Scientist: What surface of the target, a bacterial 4a-hydroxytetrahydrobiopterin dehydratase, does this nanobody cover?

Colleague: It lies across part of a helix, neighboring strands and their loops, where greasy side chains mix with charged ones. All the structures and outcomes here come from computation, not measurement.

Scientist: The target sequence is MEVIPIEQLENYLADMKHWFIEGSSITKNYVFPNFKDAISFVNKIADLAEKENHHPDIKIFNYRNVTISLSTHSAGGVTEKDINFAKSVDSLY

The starting nanobody is QVQLVESGGGLVQVGGSLRLSCVVSGSDFSNSIIGWYRQAPGKRREMVADIDDEGITYYAGSVKGRFTISRDNAKKTSYLQMNNVKPEDTGVYYCRLMYLSSYWGQGTQVTVSS

Computed backbone of the complex, before any changes:
Amino acid sequence: MEVIPIEQLENYLADMKHWFIEGSSITKNYVFPNFKDAISFVNKIADLAEKENHHPDIKIFNYRNVTISLSTHSAGGVTEKDINFAKSVDSLY
Amino acid sequence: QVQLVESGGGLVQVGGSLRLSCVVSGSDFSNSIIGWYRQAPGKRREMVADIDDEGITYYAGSVKGRFTISRDNAKKTSYLQMNNVKPEDTGVYYCRLMYLSSYWGQGTQVTVSS
């Protein structure tokens, strides 16, 4: 499993609306109508993360905002596993 | 080379108004999310407002109803209108562009005085 070079990563992200590179991760911010909807989304991601054995960084802030950040720690950057996980997260939204 | 230049900062009295500008070059401004963040001394940088490529806005609770974010894609510029400012609004304000990567400006100081 290889870290995707920055140029190729940008090509992936061109088709992944509002995902962006931040440090050694890819990140997207989601906004919900209320806290319960934000929590419901996080719980769906938790189920996906356990199924895929791949766990994003998740931040809930300002009660209804959720930030998802993905990298493959063992590889030291963003891999295709992160790309595929990110696409699955978008499908849950 | 992506560059973000904030301007419009300065001294403003409590209850007053100030308009910040962020001019962007070297990126696809029209397809970006633009954010404004602020940092008071000794505190973490916090999100103030975002505006996406479709014009949908989001505000931190502490500024909702007082601040307005906007964008002008033709001028590649985002504005932050700050109304009814409070002492806790004091800090360095940063513009952030999010398109494929995340980019930051150097910041502009806002100081709210009594």

Numbering is sequential along each chain, with no antibody scheme. What holds them together?

Colleague: The binder's CDR3 rests on the target's E10, L13 and F20, and pairs its backbone with I21. CDR2 offers the acidic D53 and E54 to the target's K17 and also reaches V31, N62, R64 and N65. Each design is compared with the best so far, the parent.

Scientist: Take the binder replacements I33H/S101W. I33, in CDR1, sits against the target's H18, while S101, in CDR3, only grazes E10, F20 and I21.

Colleague: This design scores below the parent. It has no reliable modelled placement, so its contacts are unknown. A more polar residue at 33 or a bulky indole at 101 could be responsible.

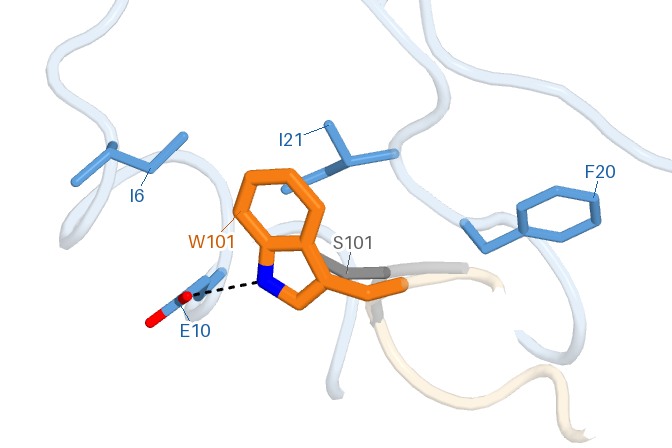
S101W beside the target's I6, E10, F20 and I21, with the old side chain gray, the new one orange and target residues blue. In every panel, a dashed line is a polar contact in that particular model; only those that persist from model to model count as bonds in the text.

Scientist: What about L100G/S101T? L100 lies against the target's E10 and L13 and makes a backbone hydrogen bond with I21; S101 contributes little.

Colleague: The predicted effect is strongly negative, with no dependable binding geometry. Glycine removes the hydrophobic side chain and may loosen the backbone that pairs with the target, though threonine could contribute.

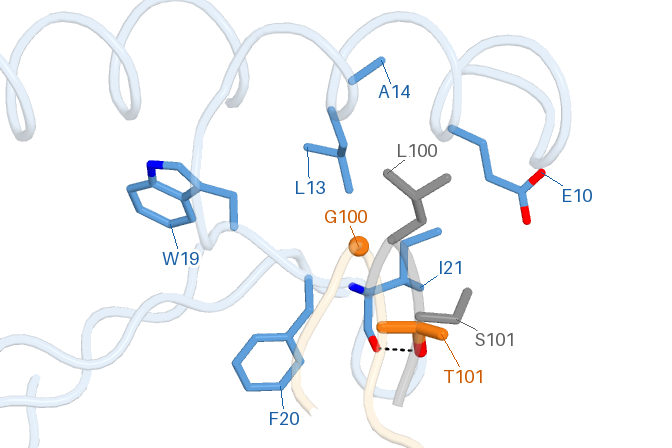
L100G/S101T near the target's E10, L13, F20 and I21.

Scientist: Y59K/L100M changes the same leucine, plus a CDR2 tyrosine whose backbone hydrogen-bonds to the target's N62.

Colleague: It is a poorer predicted binder, and its position on the target is uncertain. Lysine could in principle keep a backbone bond, so the old contact explains little. Methionine is greasy but more flexible than leucine, which may cost something.

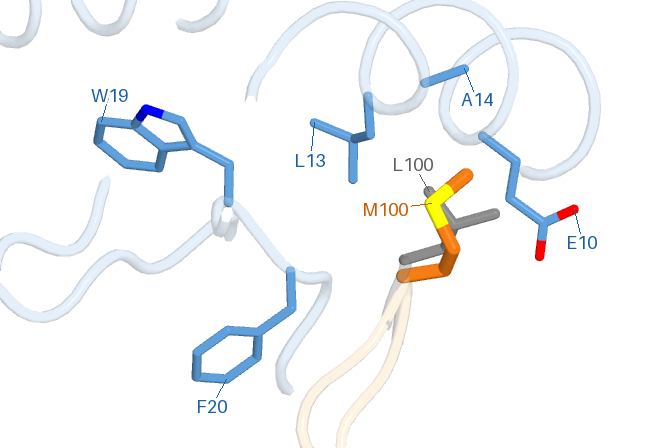
L100M with the target's E10, L13, A14, W19 and F20.

Scientist: And I33L/L100M, changing the residues against the target's H18 and against E10 and L13?

Colleague: That scores far below the parent, again without a trustworthy pose. Both replacements preserve hydrophobic character, so shape may matter, but their effects can't be separated.

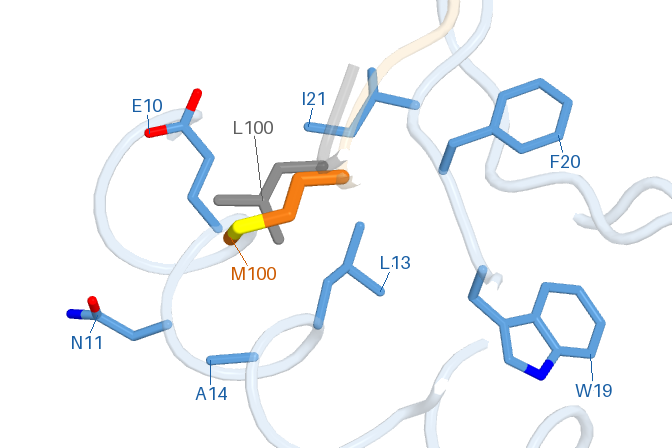
L100M among the target's E10, N11, L13, A14 and I21.

Scientist: L100F/S101R puts a ring where leucine meets the target's helix, and a positive charge where serine brushes E10.

Colleague: The calculation strongly disfavors it and gives no clear placement. Arginine might in principle pair with E10, but two enlarged neighbors could crowd the loop's approach to I21.

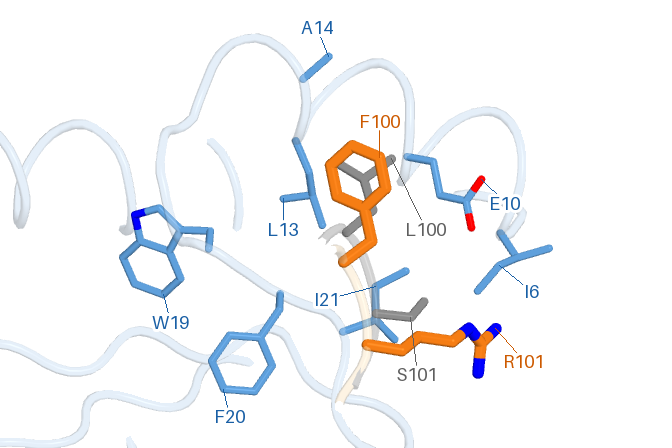
L100F/S101R near the target's I6, E10, L13, F20 and I21.

Scientist: Consider Y58L/R96Y. In CDR2, Y58 touches the target's V31, N62, R64 and N65, hydrogen-bonding to both asparagines. In CDR3, R96 lies on F20 and forms a salt bridge with E22.

Colleague: It is predicted to bind much more weakly, and the model can't settle on a pose. Leucine's side chain cannot hydrogen-bond and tyrosine cannot supply the positive charge, so either loss may matter.

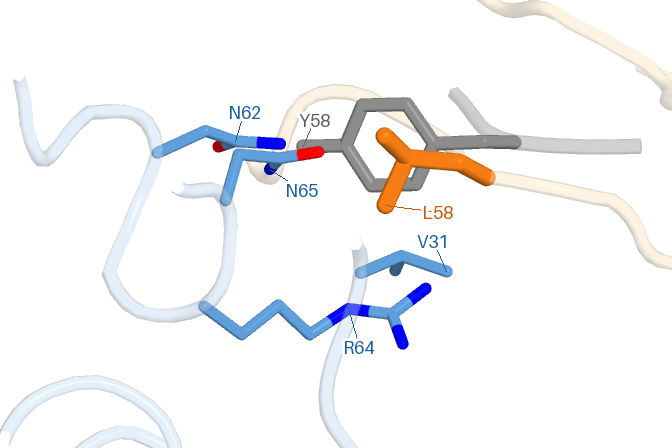
Y58L facing the target's V31, N62, R64 and N65.

Scientist: Y58T/R96Y alters those same contacts, with a small polar residue at 58. How does that compare?

Colleague: It too falls far below the parent in score, with no reliable placement. The shared R96Y makes the lost bridge to the target's E22 a suspect, although threonine may also be too short to reach tyrosine's partners.

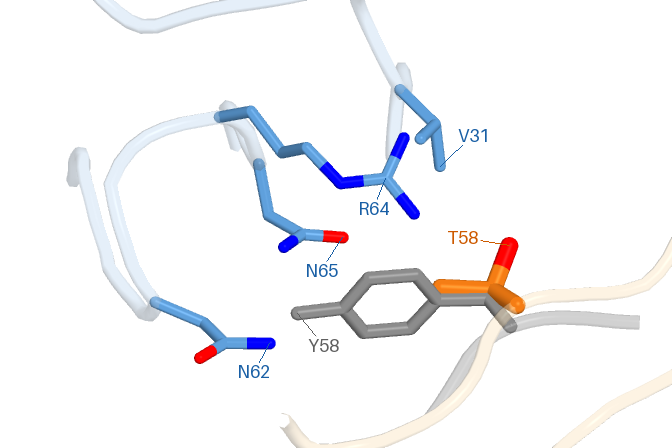
Y58T facing the target's V31, N62, R64 and N65.

Scientist: What happens with M98F/L100R? In CDR3, M98 rests on the target's F20, and L100 on E10 and L13.

Colleague: This is a much poorer predicted binder, with unresolved contacts. Arginine would bring charge against the hydrophobic L13, and a rigid phenylalanine may fit F20 less easily than methionine does.

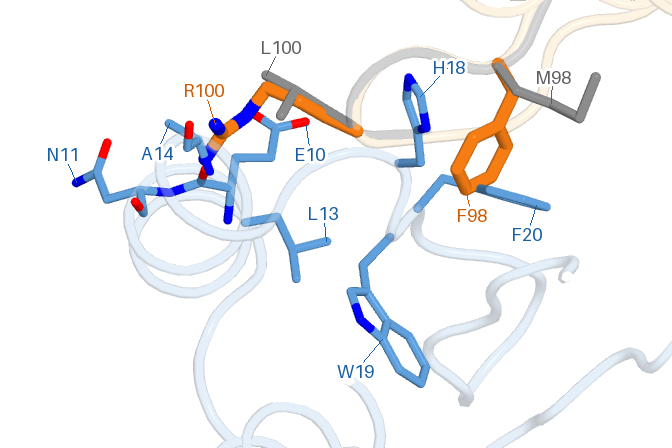
M98F/L100R laid onto the parent's pose, near the target's E10, L13, H18 and F20.

Scientist: L100Y/S101L enlarges both the leucine against the target's helix and the serine that skims E10, F20 and I21.

Colleague: The predicted effect is large and negative. No convincing pose emerges, so I can only infer that tyrosine fits poorly or that leucine is a poor partner for the acidic E10.

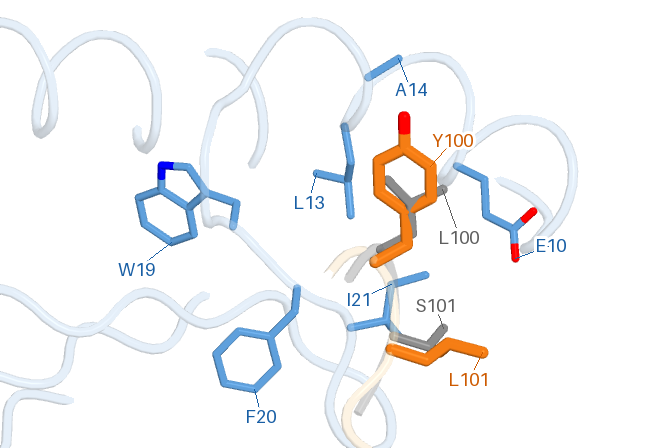
L100Y/S101L beside the target's E10, L13, F20 and I21.

Scientist: Suppose that leucine changes along with CDR2, as D53T/L100Y. D53 has a salt bridge to the target's K17 and a hydrogen bond to H18.

Colleague: The design is heavily disfavored by the calculation, and its placement is uncertain. Threonine gives up the charge that complements K17, but L100Y recurs here and might account for the drop itself.

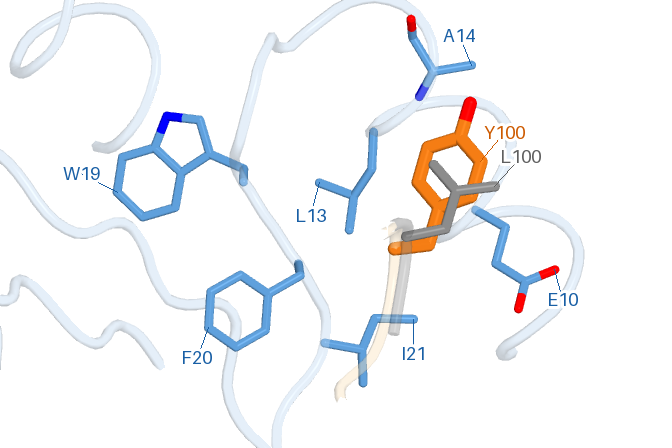
L100Y laid onto the parent's pose, near the target's E10, L13, A14 and I21.

Scientist: How about L100I/S101H, at the leucine touching the target's E10, L13 and I21 and its lightly engaged neighbor?

Colleague: It scores far above the parent and takes its place. I100 keeps leucine's contacts, including the backbone bond to I21, and adds A14. H101 hydrogen-bonds to E10 and packs against E10 and I21, although the binder's S102 loses its backbone bond to I21. Isoleucine's branching may suit the strand-like backbone, while histidine offers both a flat surface and a hydrogen-bond donor. Neither can take the credit alone.

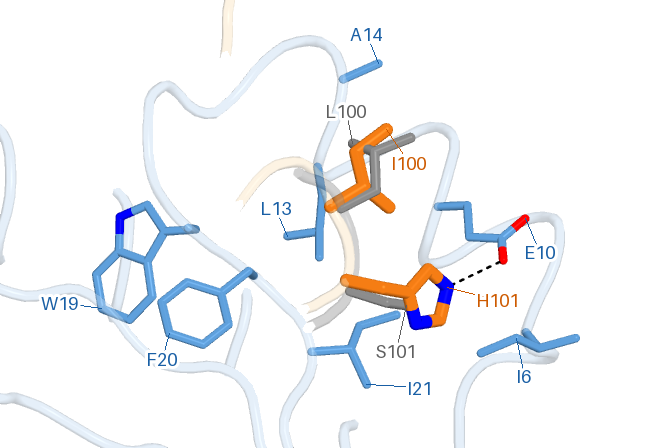
L100I/S101H with the target's I6, E10, L13, A14 and I21.

Scientist: With those carried forward, what does I33Y/Y59L do? I33 sits against the target's H18, and Y59 now only brushes N62.

Colleague: It is predicted to bind far more weakly. Y33 still meets H18, and L59 has no lasting contact. Such small differences don't explain the drop; the replacements may disturb the nanobody's own loops.

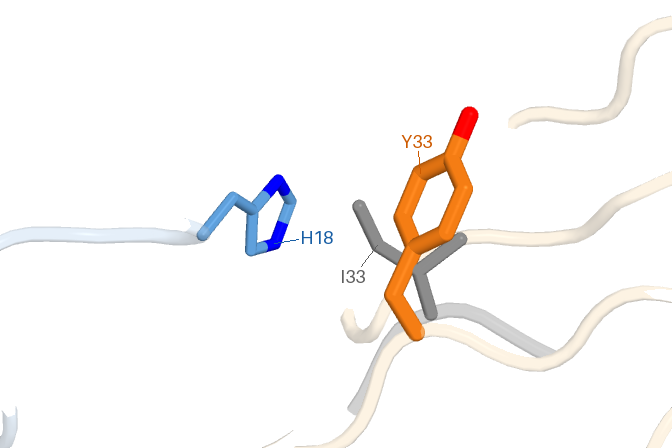
I33Y beside the target's H18.

Scientist: Take D52E/R96P. D52, in CDR2, scarcely reaches the target's H18, and R96 bridges to E22.

Colleague: The result is a far poorer predicted binder. E52 still only grazes H18, P96 makes no persistent contact, and the nanobody shifts on the target. Proline removes the charge pair and constrains the backbone at the base of CDR3, a plausible cause.

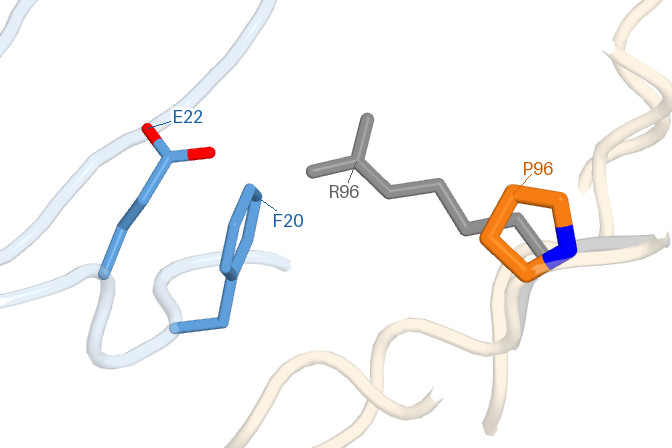
R96P near the target's F20 and E22.

Scientist: And N31T/D52W? N31, in CDR1, has no stable contact, and D52 has only its glancing one with the target's H18.

Colleague: It scores about level with the parent, which stays. T31 remains uninvolved, while W52 packs against H18. The binder's H101 reaches I6, and backbone bonds return from Y59 to N62 and from S102 to I21. There seems to be room for a large ring at 52, but extra contacts don't guarantee a predicted gain.

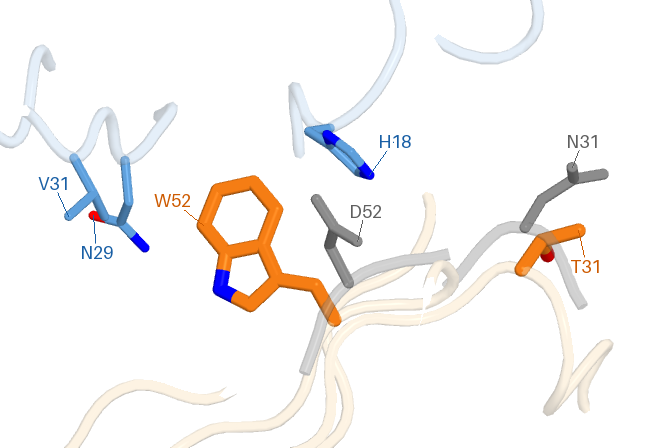
N31T/D52W with the target's H18, N29 and V31.

Scientist: Y59E/I100F changes the tyrosine that skims the target's N62 and the isoleucine against E10, L13, A14 and I21.

Colleague: The calculation disfavors it by a wide margin. E59 still skims N62, F100 keeps all of isoleucine's partners, and H101 gains I6, so the contacts don't explain it. An awkward fit for the ring, or losing tyrosine at 59, might.

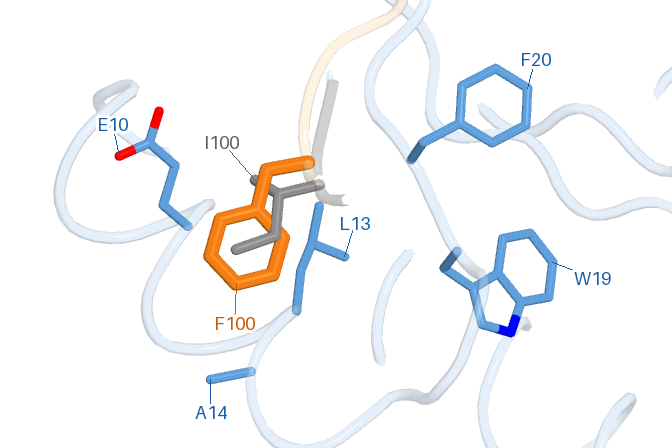
I100F against the target's E10, L13, A14, W19 and F20.

Scientist: What of N31D/I100M, pairing the noncontacting CDR1 position with that same isoleucine on the target's helix?

Colleague: The predicted effect is negative. D31 makes no steady contact, and M100 keeps L13, A14 and the backbone bond to I21 but loses E10. Elsewhere, the binder's M47 meets F61, and its Y59 and G61 backbones bond to N62. Methionine may fit the helix less snugly, though the added charge at 31 could also matter.

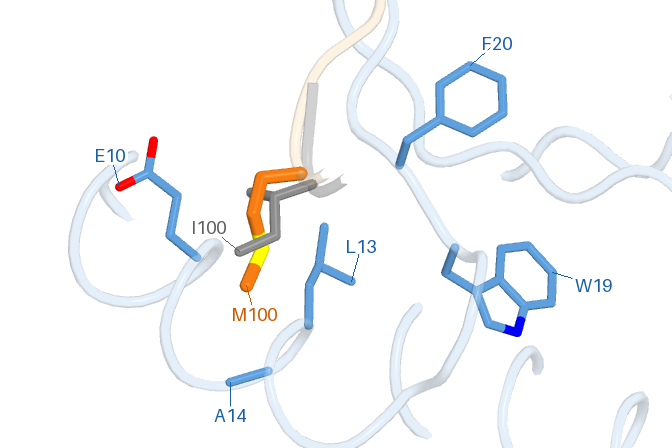
I100M against the target's E10, L13, A14, W19 and F20.

Scientist: D52T/Y58N lies wholly in CDR2. D52 grazes the target's H18, and in this parent Y58 rests on V31 and R64.

Colleague: It is predicted to bind more tightly and becomes the parent. T52 packs against H18, while N58 keeps V31 and hydrogen-bonds to R64 and N65. The binder's framework M47 meets F61, and Y59 and G61 make backbone bonds to N62. A compact amide may suit this polar patch, and threonine's methyl may suit the histidine ring, but their shares are unknown.

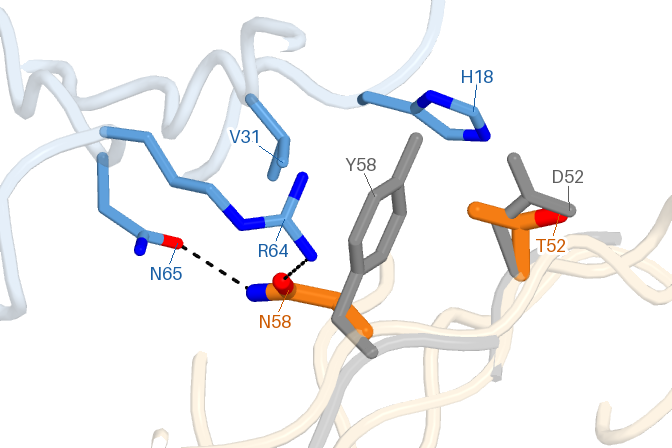
D52T/Y58N with the target's H18, V31, R64 and N65.

Scientist: Building on that, D28N/S32A changes two CDR1 residues, neither in regular contact with the target.

Colleague: The predicted effect is essentially neutral, and the parent is kept. Neither new residue engages the target, which probably explains why removing a charge and a hydroxyl matters so little.

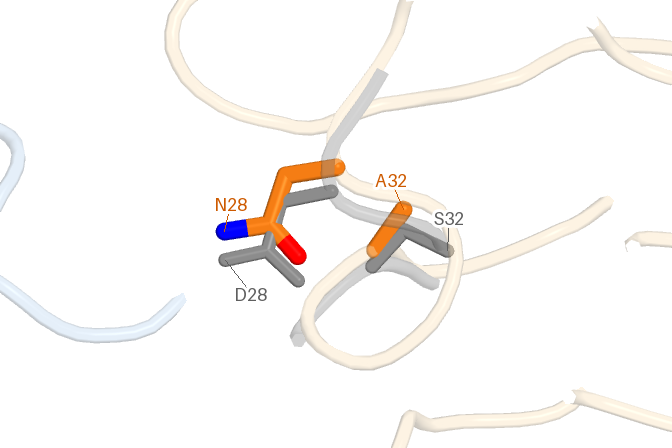
D28N/S32A, with no target residue close enough to be drawn.

Scientist: And T52S/R96N? T52 lies against the target's H18, and R96 both touches F20 and pairs with E22.

Colleague: This scores below the parent. S52 hardly reaches H18, N96 has no stable contact, and the binder's M47 loses F61. Dropping the methyl and the long, charged side chain probably both weaken the fit, though neither is tested alone.

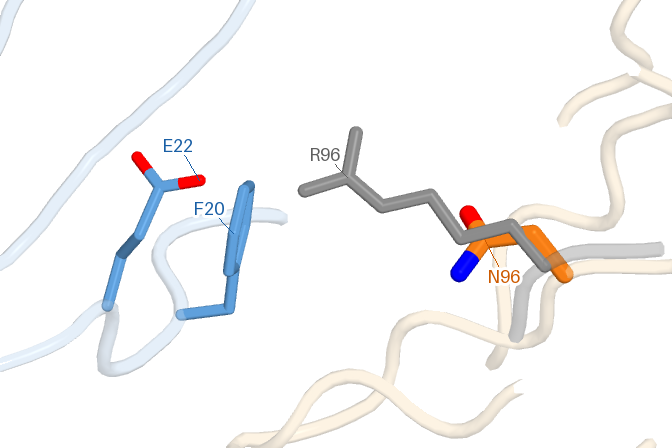
R96N near the target's F20 and E22.

Scientist: Which design is best overall?

Colleague: The one carrying D52T/Y58N/L100I/S101H. It scores far above the start and has a confidently predicted interface. Its sequence is QVQLVESGGGLVQVGGSLRLSCVVSGSDFSNSIIGWYRQAPGKRREMVADITDEGITNYAGSVKGRFTISRDNAKKTSYLQMNNVKPEDTGVYYCRLMYIHSYWGQGTQVTVSS

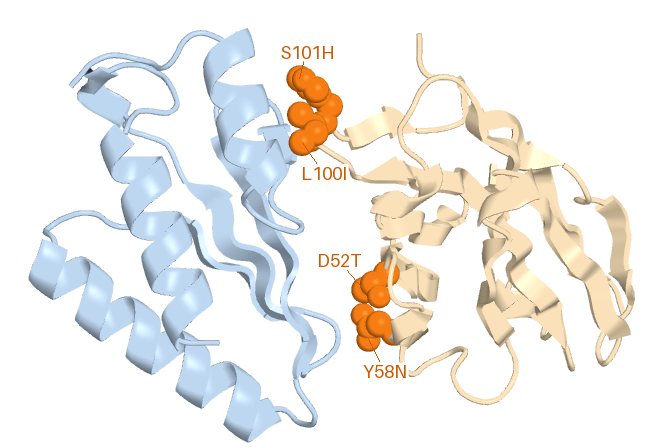
The whole final complex, with the target pale blue, the binder pale orange and side chains that differ from the start as orange spheres.

Scientist: So what does this target want from a binder?

Colleague: In CDR3, the predictions favor isoleucine at 100, against the target's E10, L13 and A14 with its backbone paired to I21, together with histidine at 101, hydrogen-bonding to E10. They favor keeping R96 to pair with E22, with M98 and S102 helping to cover F20.

In CDR2, they favor threonine at 52 against the target's H18, together with asparagine at 58 for R64 and N65. The best design also keeps the acidic D53 and E54 for K17, I33 on H18, M47 on F61, and backbone bonds from Y59 and G61 to N62.

The calculation disfavors designs that put glycine, methionine, arginine or an aromatic ring at 100, remove the arginine at 96, or replace I33 or Y59. Because every replacement comes paired with another, these are patterns to avoid, with no single residue proven responsible.